Scientist: The target is a zinc finger SWIM domain-containing protein from Halobacteriales: MSTTTSYDDALATRPFKHAIDRRDRRALSERLVVLEHGPDVYRVYSEDGTEYLVDIRTPSCTCPDFMYRDADCKHIRRARIEAGEHDLDSLAATVDGTIEKLDDHIANLAAQRAELVRLQRDIDRFGDDA

The starting design is a 69-residue minibinder: NEEEMNREVTRTYIGIYFDRRTGRTERVSFRMPIKKKRLEEYRRKFERWNRRVLSRFGEFRKLIVEEEQ

Computed backbone of the complex, before any changes:
């Protein structure tokens, strides 16, 4: 009998949101407005109307996240998506794979629950009604 | 004091440049909260950013900084 405990435990304790980069999730889900300003340069507005300038070539952005980290922010990622330069196929494949893994876990948990429900009925048969 | 210098203030930055595509002097703006102690650091960063990026399709002229009302 092989042990599967460590693998299953790792999946059970990891939030599914961490399988997808937070900034990719925000770039896709947030209500950002992107307007072209010039070649490879975009104006990106946040939901509260705050304006940022994004250069997708370097890349760079005027937002605090990029200015602090010197790394891709959600504004850069969103501007690339709208410019057709972000690898959405790879991201979609990762999402699909994560969903498939979650479906497998759901099926396993459902089977375990069904076994316990059957056991409840078995125990009740011996408990006799009054 | 230190608490005052760590306070964030909102600034609007306006890059003024000549745009070769339109043949006119144009402007772009952006705004963000910045800690008071870092205002000069970020002003220099934003000026460098505007000069580098806007020079690709024009001639950068200056960066204007406007304080929130």
């Amino acid at each position: 009998m092989s042990t599967t405990t460590s693998y299953d435990d790792a999946l059970a304790t990891r939030p599914f949101k961490h399988a997808i980069d937070r900034r990719d999730r925000r770039a896709l889900s947030e209500r950002l407005v992107v307007l072209e300003h010039g070649p490879d340069v975009y104006r990106v507005y946040s939901e509260d109307g705050t304006e940022y300038l994004v250069d997708i070539r370097t890349p760079s952005c005027t937002c605090p996240d990029f200015m602090y980290r010197d790394a891709d922010c959600k504004h850069i990622r969103r501007a690339r998506i709208e410019a057709g330069e972000h690898d959405l196929d790879s991201l979609a494949a990762t999402v699909d794979g994560t969903i498939e893994k979650l479906d497998d876990h759901i099926a396993n948990l459902a089977a375990q629950r069904a076994e316990l429900v059957r056991l409840q009925r078995d125990i009740d048969r011996f408990g006799d009604d009054a | 004091n230190e608490e005052e210098m760590n306070r964030e203030v909102t600034r609007t930055y306006i890059g003024i440049y000549f745009d070769r595509r339109t043949g006119r002097t144009e402007r772009v703006s952006f705004r963000m909260p910045i800690k008071k102690k870092r205002l000069e650091e970020y002003r220099r960063k934003f000026e460098r950013w505007n000069r580098r990026v806007l020079s690709r399709f024009g001639e950068f002229r200056k960066l204007i900084v406007e304080e929130e009302q």

Where do they meet?

Colleague: Every structure and outcome here is a computational prediction, untested by experiment. The binder's second strand pairs with the backbone of target E51 and lays side chains against Y52 and L53. Its second helix covers target T62 and M67 and runs on toward D55 and P39.

Scientist: Characterise the effect of the binder mutation R to K at position 56.

Colleague: Predicted binding is impaired. R56, on the second helix, forms a salt bridge with target D55 and rests against R57 despite their like charges. Lysine yields no reliable pose, suggesting that arginine's reach or broad tip matters beyond its charge.

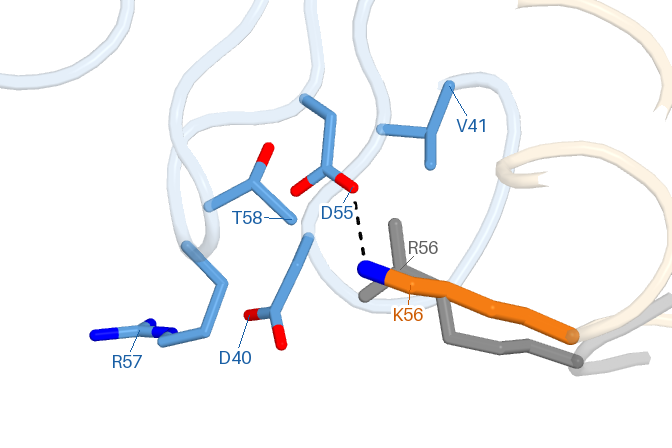
R to K at position 56, with the old side chain gray, the new one orange, and target residues including D55 and R57 blue. The close-ups each come from a single predicted structure, whose polar contacts are dashed; the text goes by what most predictions agree on, which may be fewer bonds.

Scientist: What affinity change is expected for V to R at position 53?

Colleague: A large decrease. V53, on the same helix, sits against target V41 and D55. The variant cannot be placed with confidence, perhaps because a long, charged side chain fits poorly there.

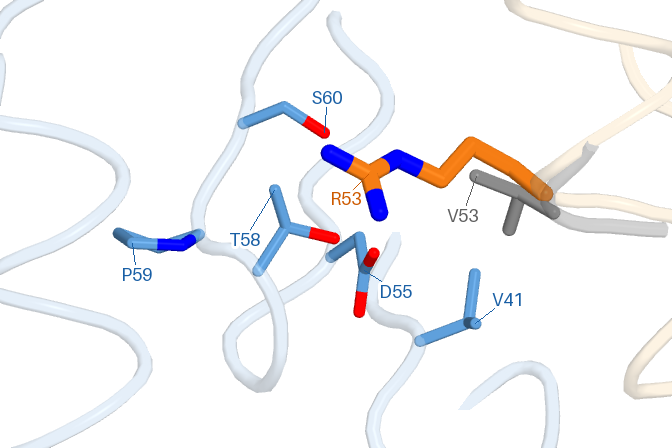
V to R at position 53, overlaid on the parent's pose near target V41 and D55.

Scientist: Is R to E at position 31 an improvement?

Colleague: No, a predicted regression. R31, on the second strand, pairs backbone to backbone with target E51. Glutamate leaves the pose uncertain. It could make the same bond, so repulsion from E51 is a plausible cause.

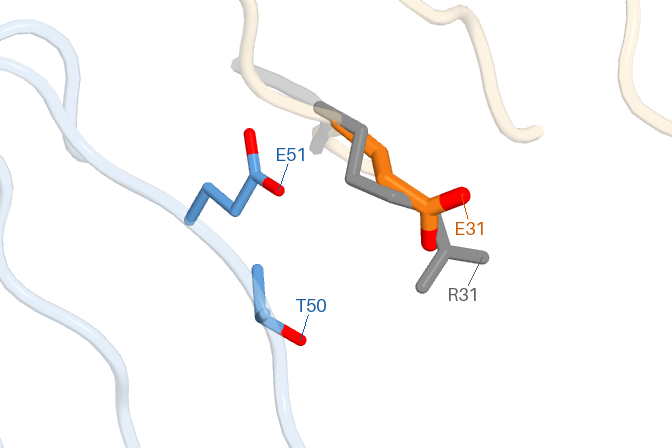
R to E at position 31, overlaid on the parent's pose beside target T50 and E51.

Scientist: Is Y to G at position 17 bad news for binding?

Colleague: Neither good nor bad, as modelled. The first strand loses its hydrogen bond to target H37, and the pose shifts. The binder's second strand gives up packing on H37 and L53 but reaches T50, while binder I34 meets target P64, which may compensate.

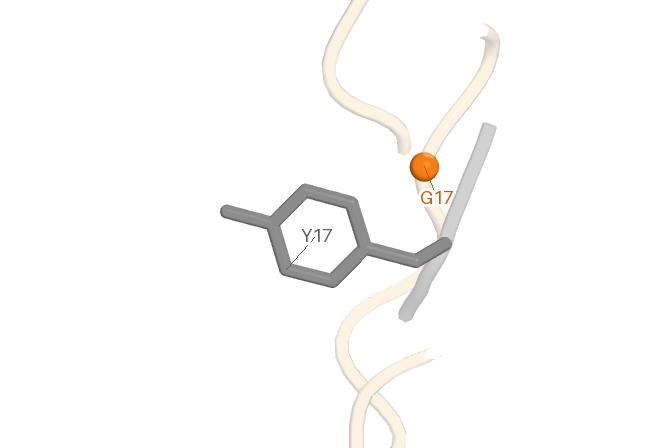
Y to G at position 17, with the old binder overlaid on the new pose.

Scientist: Does R to I at position 38 enhance binding?

Colleague: No, predicted binding is essentially unaltered. Arginine in this binder loop only grazes target Y68, whereas isoleucine packs against it. Binder Y42 and K45 gain hydrogen bonds, but V28 and F46 lose some packing.

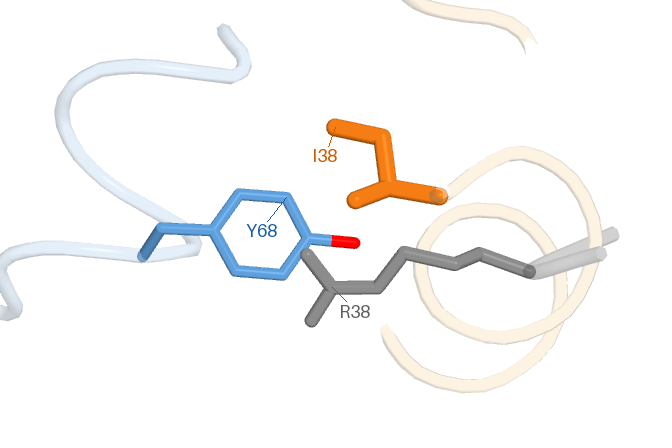
R to I at position 38, beside target Y68.

Scientist: Describe the outcome of K to P at position 62.

Colleague: Severely impaired binding is predicted. K62, on the binder's third strand, has no stable target contact, yet the variant has no dependable pose. Proline lacks a backbone NH and may disrupt the binder's own sheet.

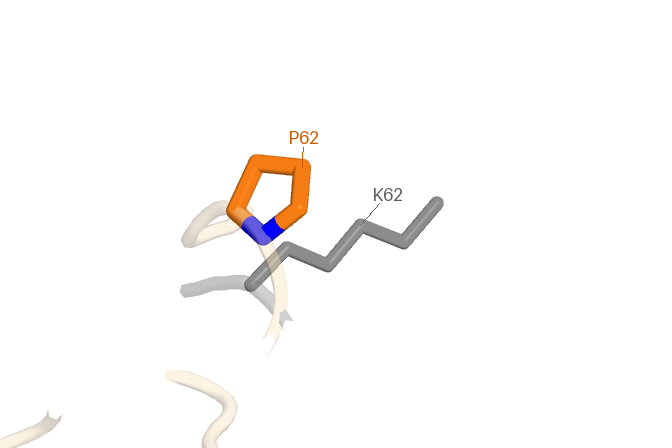
K to P at position 62, overlaid on the parent's pose.

Scientist: How should affinity change with F to I at position 30?

Colleague: An increase is expected, and this becomes the parent sequence. On the second strand, isoleucine keeps phenylalanine's contacts with target Y52 and T62 but drops L53. Binder Y42 and K45 gain hydrogen bonds to the backbone of target T62 and M67, though some packing elsewhere goes. A smaller, strand-favoring side chain may let the helix settle differently.

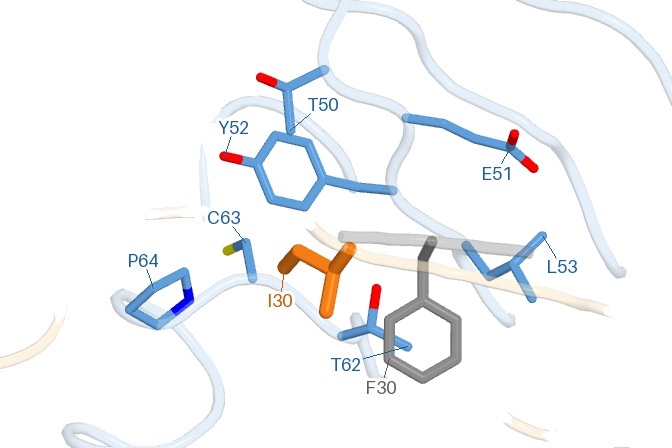
F to I at position 30, among target Y52, L53 and T62.

Scientist: Does V to Q at position 53 improve on that parent?

Colleague: No, it is a large computed regression. Valine's packing against target D55 gives way to an uncertain pose. Glutamine could donate a hydrogen bond, but that ability seems insufficient here.

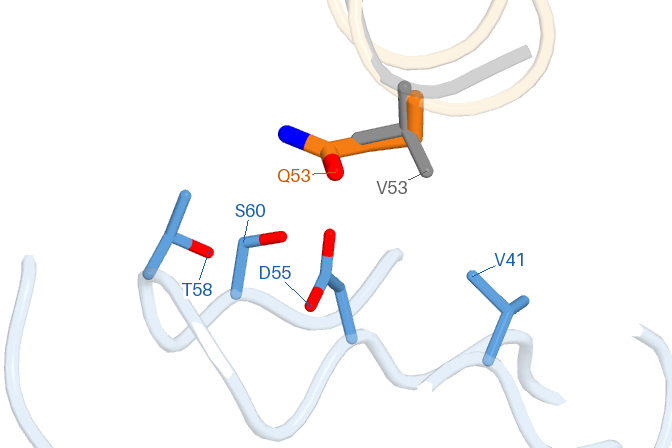
V to Q at position 53, near target V41, D55 and T58.

Scientist: Is M to A at position 32 bad news?

Colleague: No, the prediction is good news, and the mutation is kept. Methionine on the second strand touches target P64, while alanine lies against Y52. Binder R21, V28 and I30 gain contacts with target P39, H37 and E51 respectively, so less bulk may help the strand seat itself.

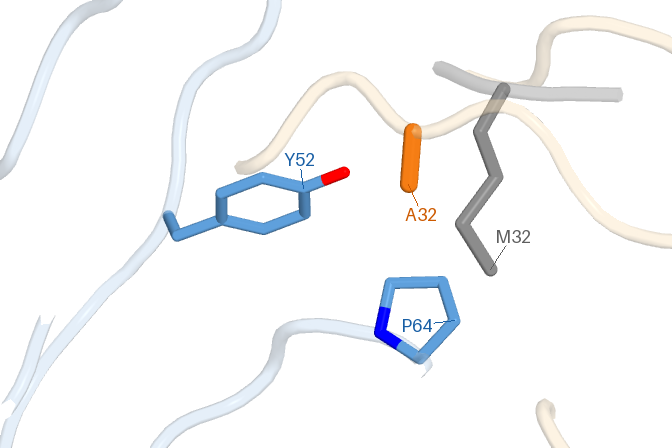
M to A at position 32, with target Y52 and P64.

Scientist: Does V to L at position 53 strengthen binding?

Colleague: No, it sharply reduces predicted binding. Valine rests on target D55, while leucine gives no trustworthy pose. Both are hydrophobic, which suggests that shape matters.

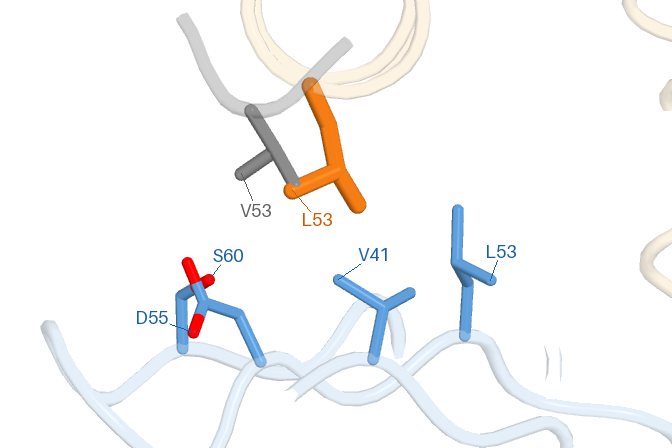
V to L at position 53, near target V41, L53 and D55.

Scientist: Characterise the variant with R to N at position 38.

Colleague: Computed binding is about unchanged. In this parent the loop's arginine already leans on target Y68, and asparagine does likewise.

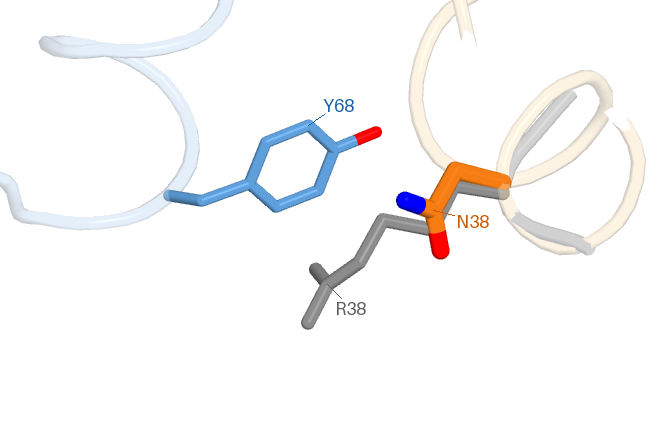
R to N at position 38, beside target Y68.

Scientist: What affinity change is expected from P to K at position 33?

Colleague: None to speak of. On the second strand, lysine keeps proline's contact with target T50 and adds a salt bridge to D48 and a backbone hydrogen bond to Y52. Contacts elsewhere with target H37 and T62 are lost, possibly cancelling the benefit.

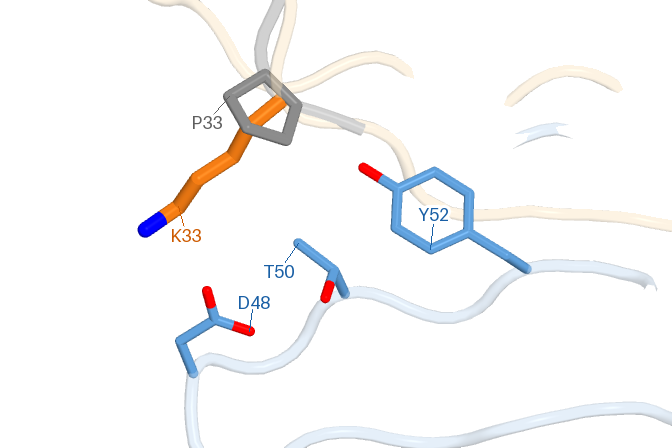
P to K at position 33, with target D48, T50 and Y52.

Scientist: Does F to L at position 46 represent an improvement?

Colleague: Yes, a predicted improvement, and it joins the parent sequence. Either residue reaches from the second helix to target T62. Binder V28 now meets target R43, S29 hydrogen-bonds to E51, and A32 touches P64, while binder I30 and R56 lose contacts. Removing the ring may ease the fit of helix and strand.

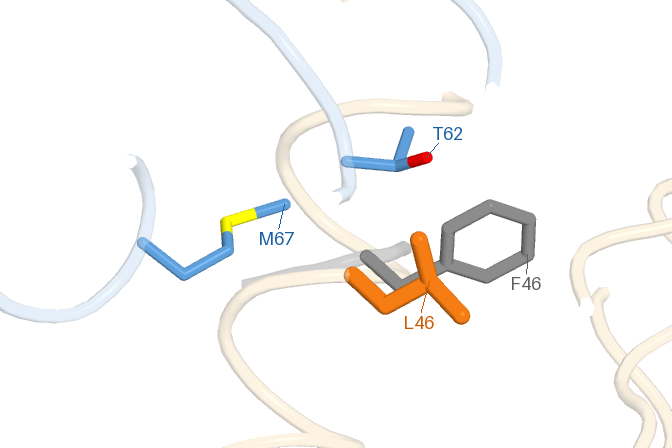
F to L at position 46, with target T62 and M67.

Scientist: Is L to V at position 46 bad news?

Colleague: Neither good nor bad in the prediction, so leucine stays. Where leucine packs against target T62, valine merely brushes T62 and M67, and the new R43 and P64 contacts disappear. Avoiding bulk may matter more here than any one contact.

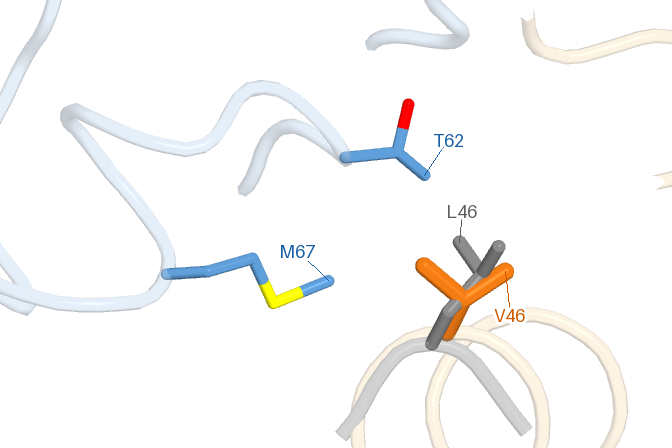
L to V at position 46, with target T62 and M67.

Scientist: Does R to M at position 31 enhance binding?

Colleague: No, modelled binding is much the same. Methionine loses arginine's hydrogen bond to the backbone of target G49 but keeps the pairing and packing with E51. Positive charge appears dispensable, although glutamate's negative charge seems unwelcome.

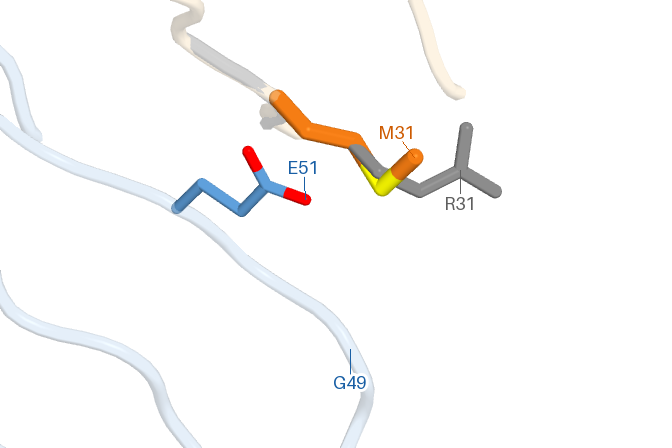
R to M at position 31, beside target G49 and E51.

Scientist: Describe the outcome of R to F at position 21.

Colleague: Little change in predicted binding. This binder loop's arginine only skims target H37, G38 and P39. Phenylalanine finds no lasting contact, and binder V28 leaves target R43, so the position looks peripheral.

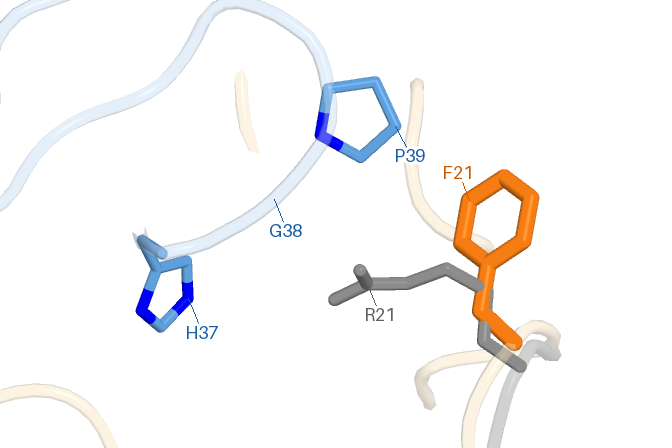
R to F at position 21, near target H37, G38 and P39.

Scientist: What is the expected affinity change for R to Y at position 38?

Colleague: Hardly any. Tyrosine lies against target Y68 as arginine does, and binder I34 picks up target P64. An aromatic partner for Y68 brings no evident advantage.

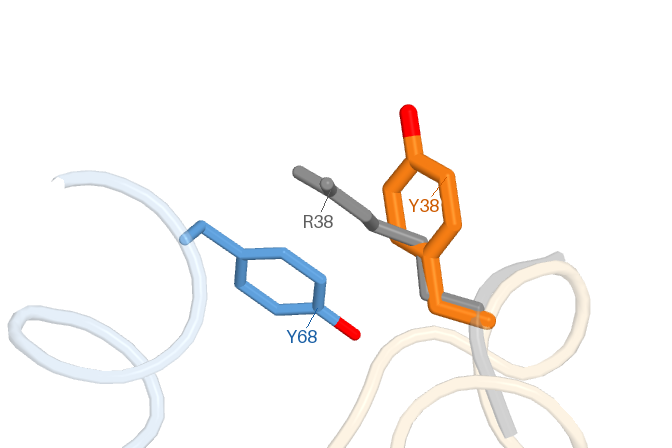
R to Y at position 38, beside target Y68.

Scientist: Is V to H at position 53 an improvement?

Colleague: No, predicted binding is neither better nor worse. Histidine keeps valine's packing on target D55, hydrogen-bonds to it and touches T58. Binder R52 loses its bonds to those residues, while R56 gains a salt bridge with target D40. The flat ring may take over R52's role, so size alone cannot explain the other variants here, though their parents differ.

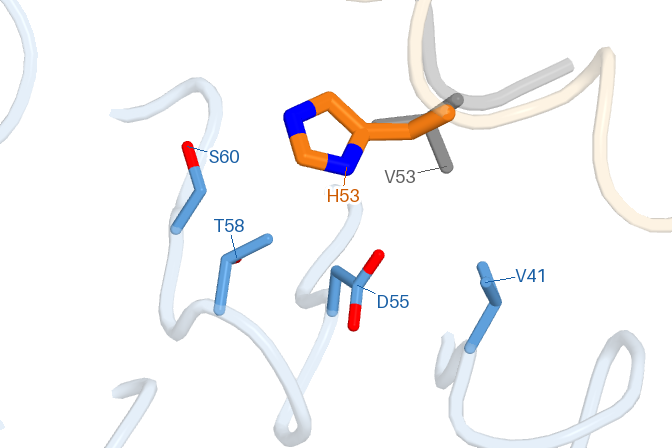
V to H at position 53, near target D55, T58 and S60.

Scientist: Is Y to R at position 17 bad news?

Colleague: Yes, very bad news for predicted binding. Tyrosine hydrogen-bonds to target H37, whereas arginine leaves no convincing pose. Since glycine is tolerated in the starting design, the lost bond is probably not the whole cause. Positive charge near target R43 may contribute.

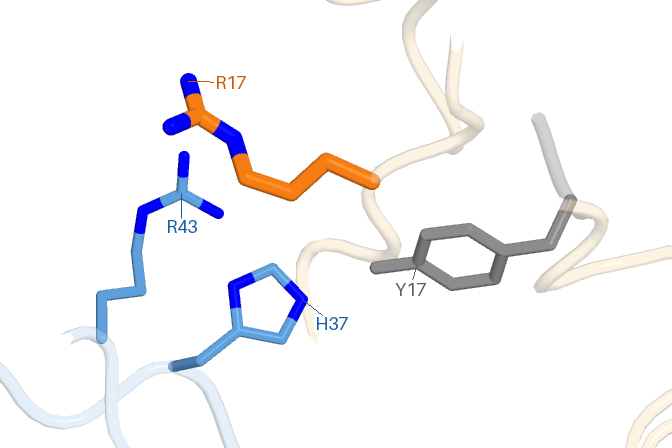
Y to R at position 17, overlaid on the parent's pose near target H37 and R43.

Scientist: Which design comes out best?

Colleague: The one carrying F to I at position 30, M to A at position 32 and F to L at position 46. It has a confidently modelled interface and is predicted to bind far better than the start: NEEEMNREVTRTYIGIYFDRRTGRTERVSIRAPIKKKRLEEYRRKLERWNRRVLSRFGEFRKLIVEEEQ

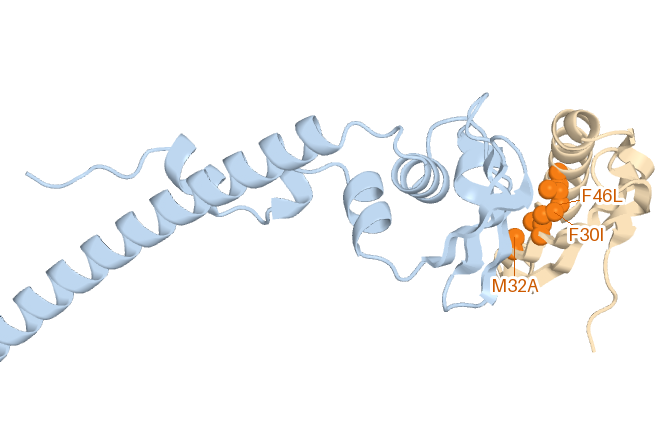
The whole final complex, with the target pale blue, the binder pale orange and the side chains that differ from the start as orange spheres.

Scientist: What does this target want from a binder?

Colleague: The predictions favor a strand paired with target E51 and a helix lying across T62 and M67, with modest hydrophobic side chains on the binder: isoleucine at 30, alanine at 32, and leucine or valine at 46. Around target D55, they favor arginine over lysine at binder position 56, and valine or histidine at 53. The binder's aromatic Y42, W49 and F57 and charged K45 and R52 also carry the modelled interface, though no variant tests them.

Binder positions 21, 33 and 38 tolerate the substitutions tried without gaining from them. The predictions argue against glutamate at 31, arginine at 17, proline in the strand at 62, and arginine, glutamine or leucine at 53.